# Editing a minibinder against ferrous iron transport protein A

An arginine stood out at the modelled binding site on bacterial ferrous iron transport protein A. It lay on an exposed β-strand, offering a backbone for hydrogen bonding and a long side chain for packing. All structures and outcomes described here came from computational prediction, and none was confirmed by experiment.

Target sequence: MMPLSFAKPGEQVMVTRVSGNAEIKKHLEDLGFVAGTPVQIIASPGSGNIIVGLKESRLAITDQMAAKIMVQ

Starting minibinder, 94 residues: SAAVRELIRATLRDVFGVRLPPEEEERVVAELAGELARIYAESPGAEYGIIFVVSPDMENSPAFRRFYASLSPADRARYRRLMARFRELRRRQQ

The predicted pose of the binder on its target:
Amino acid sequence: MMPLSFAKPGEQVMVTRVSGNAEIKKHLEDLGFVAGTPVQIIASPGSGNIIVGLKESRLAITDQMAAKIMVQ
Amino acid sequence: SAAVRELIRATLRDVFGVRLPPEEEERVVAELAGELARIYAESPGAEYGIIFVVSPDMENSPAFRRFYASLSPADRARYRRLMARFRELRRRQQ
């Protein structure tokens, strides 16, 4: 189990859980980061931001938020 | 900023599949980064670290709908122009 921020482009990982306060957890879960969800790493542009594929969505998120999403 | 420029470059190349000559790419990236930076500065989503949904074909995704609903009317228009610009550039490549 590792933070999403450690995953590399071309990898597919699976969400195990989301951490943070209740507001952050709800926000991330509403975007689709729920346990069991596959996440594809699309790009890691080197600035801390990461682009991921989540079902049919592609989202740009910061490393701060990516670190709150645990994956395997 | 450099972070926003790199995000736009990655979106252009890796999400939309657009390749431009280096000089044109830098001009386009600077233009689009300015558009995104405005949305980012004014959007509640910026406080949670989610910058925006960048899917080329995602009109009905729950994630897109929640992100889009969080934007002001002016920022929604800006987001639409940003996505239209990415799509236009992709069309020119095809």
């Amino acid at each position: 189990m590792m933070p999403l921020s450690f995953a590399k482009p071309g990898e597919q990982v699976m969400v195990t859980r989301v951490s943070g306060n209740a507001e952050i957890k709800k926000h991330l879960e509403d975007l689709g980061f729920v346990a069991g969800t596959p996440v594809q790493i699309i790009a890691s542009p080197g600035s801390g931001n990461i682009i991921v594929g989540l079902k049919e969505s592609r989202l740009a998120i910061t490393d701060q938020m990516a670190a709150k999403i645990m994956v395997q | 900023s450099a972070a926003v420029r790199e995000l736009i470059r990655a979106t252009l190349r890796d999400v939309f599949g657009v390749r431009l000559p280096p000089e044109e790419e830098e001009r386009v990236v600077a233009e689009l980064a300015g558009e995104l930076a405005r949305i980012y500065a004014e959007s509640p989503g910026a406080e949670y670290g989610i910058i925006f949904v960048v899917s080329p074909d995602m009109e009905n995704s729950p994630a897109f709908r929640r992100f889009y609903a969080s934007l002001s009317p002016a920022d929604r228009a800006r987001y639409r122009r940003l996505m239209a610009r990415f799509r236009e550039l992709r069309r020119r490549q095809q």

The binder's first strand and its flanking loops initially formed backbone hydrogen bonds with target Arg58, Ala60 and Thr62, while its first helix lay across target Ala43, Pro45, Asn49 and Ile51. Each round edited the best design so far, called the parent, and was compared with it. Residues below belong to the binder unless marked as the target's.

## Round 1: Arg5Asp+Asp14Thr+Ser55Leu

Arg5Asp+Asp14Thr+Ser55Leu reduced predicted binding. In the parent's first helix, Arg5 made no lasting contact and Asp14 rested on target Ala43, while loop residue Ser55 hydrogen-bonded to the backbone of target Glu56. The variant could not be placed reliably. Leucine cannot form a side-chain hydrogen bond, which may have contributed, but no edit was isolated.

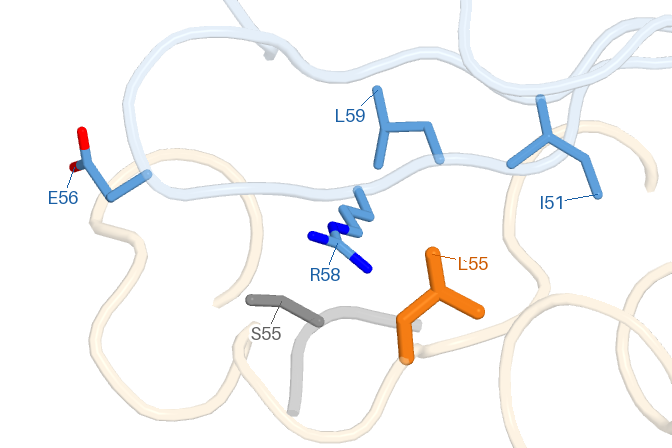
Ser55Leu near target Glu56 and Arg58, with the old side chain in gray, the new one in orange and target residues in blue. Each close-up shows one of several predicted models, with close polar atoms joined by dashes; the description keeps to bonds found in a majority of the models.

## Round 2: Glu6Asp+Asp14Leu+Val15Leu

Predicted binding was reduced by Glu6Asp+Asp14Leu+Val15Leu, all in the first helix. Glu6 had grazed target Pro45, Asp14 had met target Ala43, and Val15 had sat against target Ile51 and Arg58. No dependable arrangement emerged for the variant, leaving the cause unresolved. The starting design remained the parent.

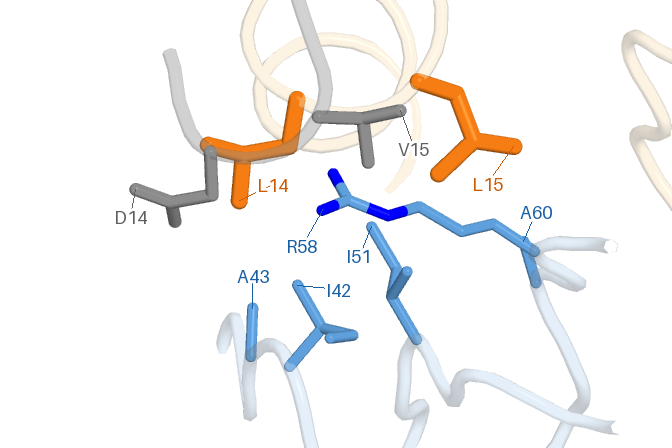
Val15Leu and Asp14Leu with target Ile42, Ala43, Ile51 and Arg58.

## Round 3: Thr11Ile+Val15Tyr+Met58Gly

Thr11Ile+Val15Tyr+Met58Gly improved predicted binding and became the parent. Thr11 had only brushed target Ile51, whereas Ile11 packed against target Ala60. Tyr15 kept valine's contacts with target Ile51 and Arg58 and also reached target Ile42. In a loop, Gly58 gave up methionine's contact with target Ser57.

The unedited Leu7 gained contacts with target Ile61 and Thr62. The larger side chains probably seated the helix more fully on this mostly nonpolar surface, although the credit could not be divided among the edits.

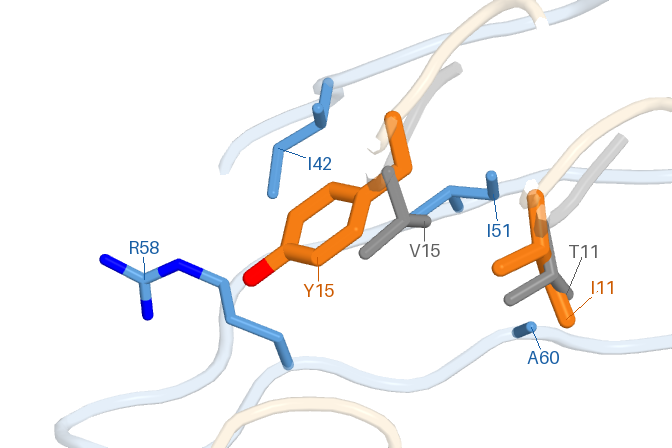
Val15Tyr and Thr11Ile with target Ile42, Ile51, Arg58 and Ala60, the old binder laid onto the new pose.

## Round 4: Phe52Tyr

With Phe52Tyr, predicted binding was greatly reduced. Phe52, in the binder's strand, had shared a backbone hydrogen bond with target Ala60. Tyr52 lost that bond and lay against target Leu31, Ser57 and Leu59, while neighboring Val53 came away from target Leu59. Accommodating the added hydroxyl apparently disturbed the strand pairing, and the new packing did not compensate.

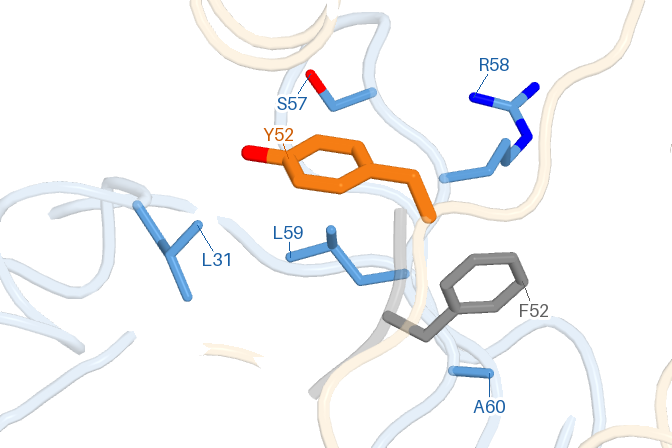
Phe52Tyr among target Leu31, Ser57, Leu59 and Ala60.

## Round 5: Asp14Glu+Ser55Asn

Predicted binding improved with Asp14Glu+Ser55Asn, and both edits were carried forward. Asp14 had only skimmed target Ala43 and Pro45 in this parent, but the longer Glu14 settled against the alanine. Ser55 had simply leaned on target Arg58. Asn55 hydrogen-bonded to the backbone of target Glu56 and Arg58 and packed against target Ser57 and Arg58.

An amide can both donate and accept hydrogen bonds, which plausibly suited this exposed backbone. Elsewhere, binder Ile51 reached target Leu28 and Tyr15 lost touch with target Ile42.

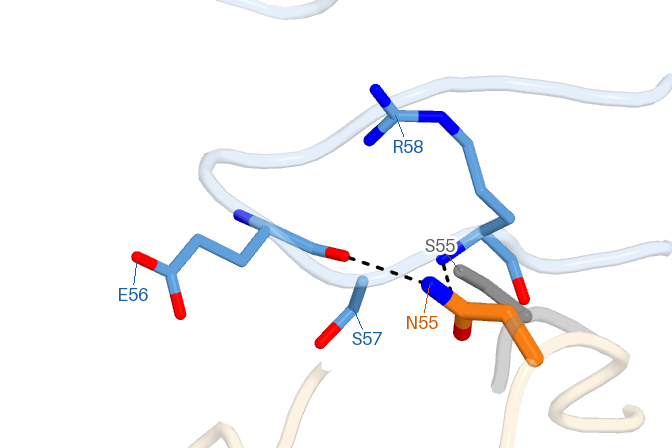
Ser55Asn beside target Glu56, Ser57 and Arg58.

## Round 6: Val4Pro

Val4Pro improved predicted binding and was kept in the parent. Neither residue made lasting contact with the target, and the contacts of Ala10 with target Pro45 and binder Ile51 with target Leu28 disappeared, so the interface did not explain the gain. Proline is often tolerated near the start of a helix and may have acted through the binder's own conformation.

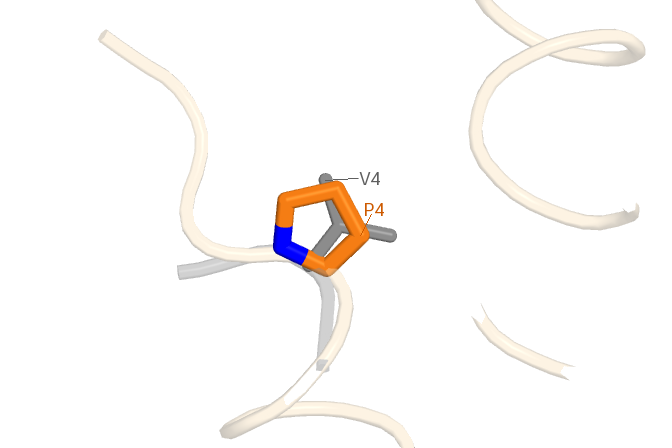
Val4Pro, with no target residue close enough to be drawn.

## Round 7: Leu7Tyr

Leu7Tyr sharply reduced predicted binding. From the first helix, Leu7 had nestled among target Asn49, Ala60, Ile61 and Thr62. The variant had no reliable position on the target, suggesting that a long, rigid aromatic side chain did not fit the space leucine occupied.

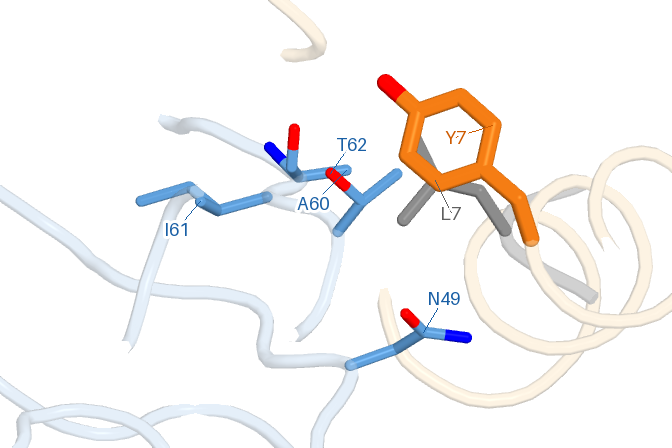
Leu7Tyr with target Asn49, Ala60, Ile61 and Thr62, the variant laid onto the parent's pose.

## Round 8: Glu59Asp

Glu59Asp left predicted binding essentially unchanged and was not adopted. Loop residue Glu59 had lain against target Glu56, bringing negative charges together. The shorter Asp59 instead touched and hydrogen-bonded to target Ser57. The exchange looked chemically favorable but brought no clear benefit.

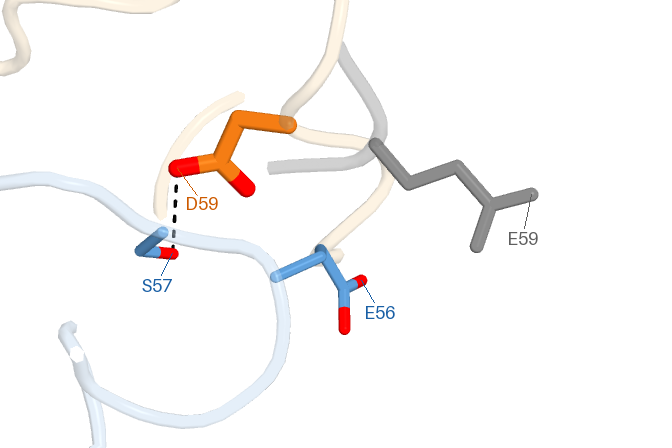
Glu59Asp near target Glu56 and Ser57.

## Round 9: Glu14Val+Phe52Glu+Ser61Tyr

A large reduction in predicted binding followed Glu14Val+Phe52Glu+Ser61Tyr. In the parent, Glu14 met target Ala43, Phe52 paired with the backbone of target Ala60, and loop residue Ser61 touched target Leu31. The variant's placement was too uncertain to assign contacts. A charge in the pairing strand or added bulk beside target Leu31 could have been responsible.

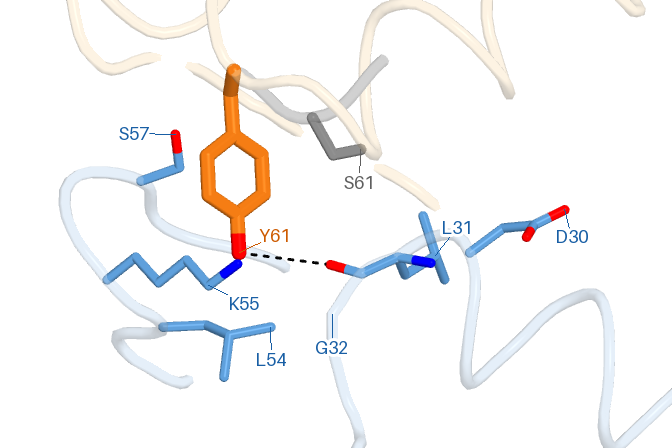
Ser61Tyr with target Asp30, Leu31, Gly32 and Ser57.

## Round 10: Tyr15Val+Pro44Thr+Phe52Val

After Tyr15Val+Pro44Thr+Phe52Val, predicted binding was about the same, and the parent was retained. Val15 held target Ile51 but no longer reached target Ile42 or Arg58. In a loop, Thr44 lost proline's contacts with target Glu23 and His27, while Val52 preserved the backbone bond to target Ala60.

Asn55 also lost some contacts, but Glu6 gained a hydrogen bond to target Asn49, and Ala10 met target Pro45 and Ile51. These gains may have offset the losses.

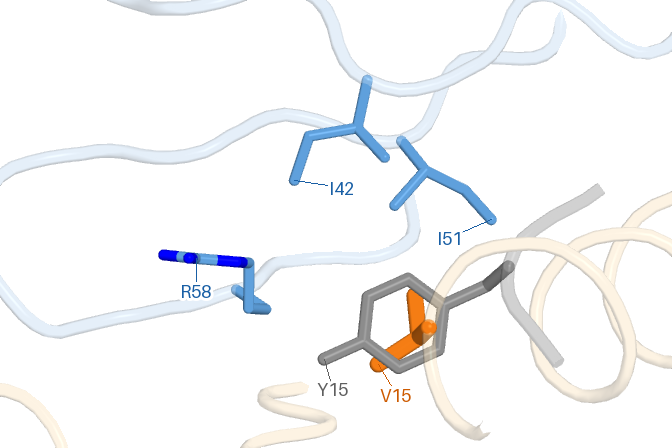
Tyr15Val with target Ile42, Ile51 and Arg58.

## Round 11: Gly45Val+Ile50Ala+Pro56Glu

The loop edits Gly45Val+Ile50Ala+Pro56Glu reduced predicted binding. Where glycine had made only glancing contact, Val45 pressed against target Glu23, Ile24, His27 and Met65. Ala50 kept the backbone bonding to target Thr62, and position 56 stayed clear of the target.

Tyr40 gained a hydrogen bond to target His27 as Pro44 left that residue, and Glu14 moved from target Ala43 to target Pro45. The contacts offered no clear cause, though replacing a glycine and a proline could have altered the loops' preferred shapes.

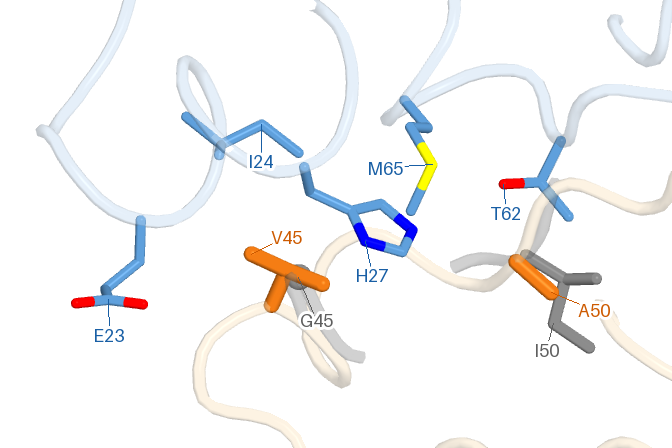
Ile50Ala and Gly45Val with target Glu23, Ile24, His27, Thr62 and Met65.

## Round 12: Asn55Glu

Asn55Glu alone reduced predicted binding. Glu55 still touched target Arg58 and bonded to it through the main chain, but lost asparagine's hydrogen bond to target Glu56 and its packing on target Ser57. Val53 also parted from target Leu59. A carboxylate cannot donate a hydrogen bond as an amide does, and its charge was probably unwelcome near target Glu56.

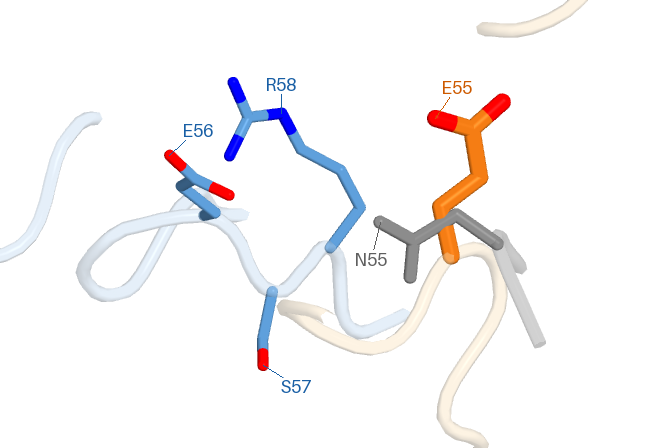
Asn55Glu beside target Glu56, Ser57 and Arg58.

## Round 13: Tyr15Val+Ile50Phe+Ile51Phe

Predicted binding was reduced with Tyr15Val+Ile50Phe+Ile51Phe. Binder Ile51 had projected from the strand into a hydrophobic patch formed by target Leu31, Leu59, Ile61 and Met65, but Phe51 merely grazed target Ala60. Phe50 lost the backbone bonding to target Thr62, and Val15 retained only target Ile51.

The binder shifted, drawing Leu7 off target Ile61 and Thr62, and Ile11 off target Ala60. Because Tyr15Val had been tolerated in round 10, the bulky rings were the likelier cause.

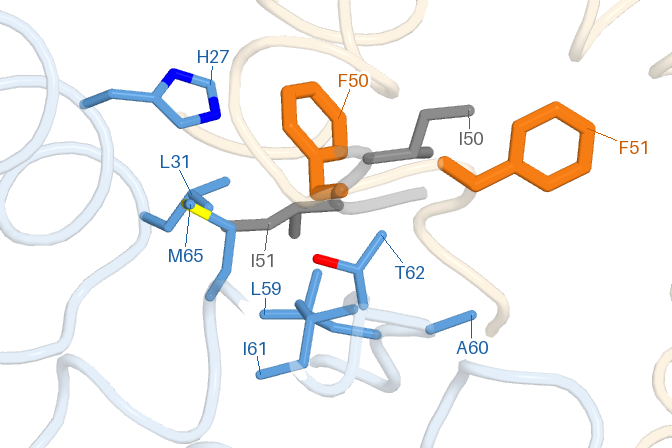
Ile51Phe and Ile50Phe with target Leu31, Leu59, Ala60, Ile61, Thr62 and Met65.

## Round 14: Asn55His

Asn55His greatly reduced predicted binding. His55 rested on target Arg58 but made none of asparagine's hydrogen bonds to the target backbone. Farther away, Pro44 left target Glu23 and His27, and Tyr48 lost its backbone bond to target Met65. Together with round 12, this suggested that polarity was not enough at position 55 and that the amide's size and geometry mattered.

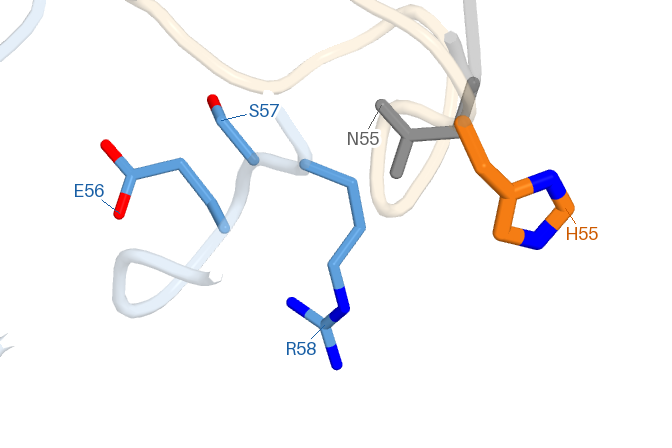
Asn55His next to target Glu56, Ser57 and Arg58.

## Round 15: Ala10Met+Glu14Lys+Val53Glu

With Ala10Met+Glu14Lys+Val53Glu, predicted binding was strongly reduced. Met10 turned alanine's marginal contacts into packing against target Ala43, Pro45 and Ile51, whereas Lys14 lost target Ala43. Glu53 stayed on target Leu59, placing a charge where valine had matched a nonpolar neighbor.

Leu7 and Ile11 again lost contacts along target Ala60 to Thr62. Methionine may have propped the helix away, or the charge may have been costly to bury.

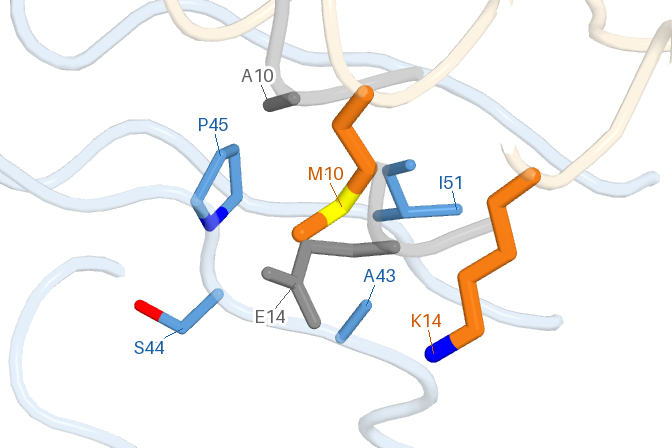
Ala10Met and Glu14Lys with target Ala43, Pro45 and Ile51.

## Round 16: Tyr15Val+Ile51Asp

Tyr15Val+Ile51Asp reduced predicted binding. Asp51 hydrogen-bonded to target His27 and still touched target Leu31 and Ile61, but lost target Leu59 and Met65. Val15 kept only target Ile51, and the binder moved, with the same Leu7 and Ile11 losses as in round 13. The hydrophobic patch appeared to prefer isoleucine to either a small charged group or an aromatic ring, although both comparisons included Tyr15Val.

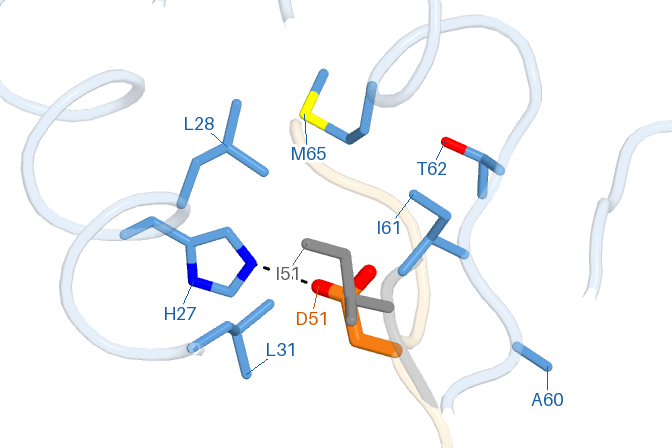
Ile51Asp among target His27, Leu31, Ile61 and Met65.

## Round 17: Pro44Lys+Val54Tyr+Asn55Glu

Predicted binding was much reduced by Pro44Lys+Val54Tyr+Asn55Glu. Lys44 lost proline's contacts with target Glu23 and His27. Just past the strand, Tyr54 kept the backbone bond to target Arg58 but not valine's packing, and Glu55 traded bonds to target Glu56 and Arg58 for bonding to target Ser57.

The binder was displaced, breaking backbone bonds from Tyr48 to target Met65 and from Ile50 to target Thr62. Asn55Glu alone had cost less, so the other edits probably added to the damage.

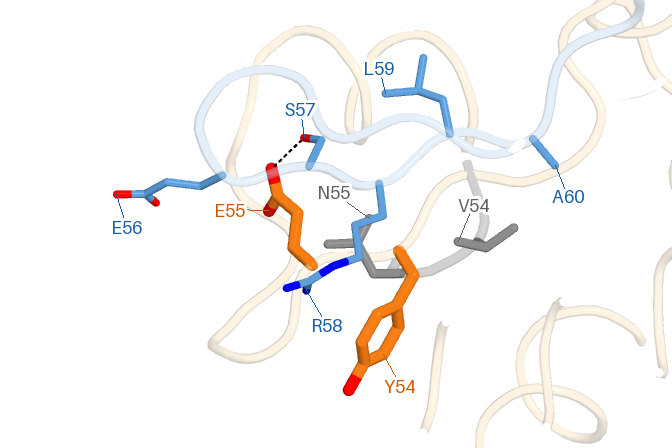
Val54Tyr and Asn55Glu along target Glu56 to Ala60.

## Round 18: Tyr15Gln+Phe52Leu+Val54Tyr

Tyr15Gln+Phe52Leu+Val54Tyr brought a steep reduction in predicted binding. Gln15 only brushed target Ile42 and Arg58 and no longer covered target Ile51. Leu52 and Tyr54 preserved their backbone bonds, and Tyr54 added contact with target Leu59. However, Glu14 left target Ala43, and Asn55 lost its contact with target Ser57 and its bond to target Arg58. Strand pairing seemed insufficient once the surrounding contacts weakened.

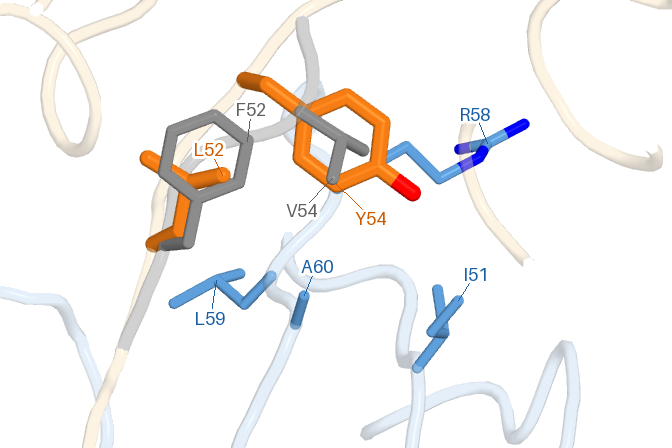
Val54Tyr and Phe52Leu with target Ile51, Arg58, Leu59 and Ala60.

## Round 19: Val54Ala+Asn60His

Val54Ala+Asn60His greatly reduced predicted binding. Val54 had packed against target Arg58 and paired with its backbone, while loop residue Asn60 had hydrogen-bonded to target Ser57. Neither replacement held a steady contact. The binder changed position, and Tyr48 lost its backbone bond to target Met65 and took Pro44's place against target Glu23 and His27. Either edit could have loosened this end of the paired strands.

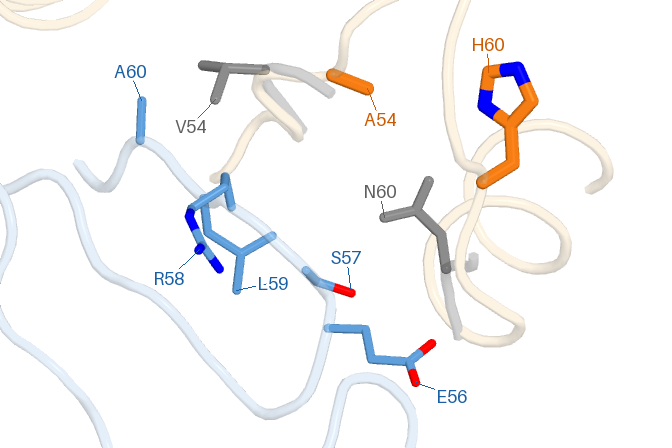
Val54Ala and Asn60His along target Glu56 to Ala60.

## Val4Pro+Thr11Ile+Asp14Glu+Val15Tyr+Ser55Asn+Met58Gly

The best design combined the edits from rounds 3, 5 and 6. Its predicted binding was greatly improved over the start, and its interface was modelled with confidence.

Final sequence: SAAPRELIRAILREYFGVRLPPEEEERVVAELAGELARIYAESPGAEYGIIFVVNPDGENSPAFRRFYASLSPADRARYRRLMARFRELRRRQQ

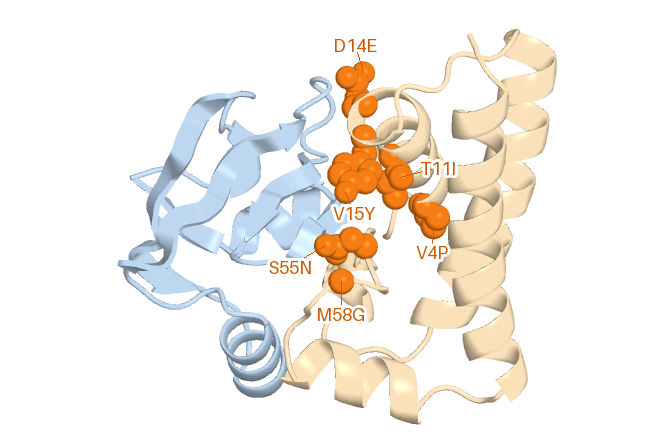
The final complex, with the target in pale blue, the binder in pale orange and side chains that differ from the start as orange spheres.

## What the predictions favored

The predictions favored backbone pairing along the target's exposed strand and beyond, joining binder Val54, Phe52, Ile50 and Tyr48 to target Arg58, Ala60, Thr62 and Met65, respectively. Single edits gave the clearest side-chain preferences: leucine over tyrosine at position 7, phenylalanine over tyrosine at 52, and asparagine's compact amide over glutamate or histidine at 55. Proline at 4 helped without a steady target contact.

Combined edits pointed, less certainly, to branched nonpolar residues at 11, 51, 53 and 54, with binder Ile51 filling the patch around target Leu31 and Met65. Glu14 and Tyr15 extended the helix's reach to target Ala43 and Ile42, although valine at both 15 and 52 was tolerated in one combination.

The changes to avoid, by these predictions, were charges at positions 51 to 53, new aromatic bulk at 7, 50, 51 or 54, and extra contacts gained at the expense of backbone pairing or of the helix's seat on target Ala60 to Thr62.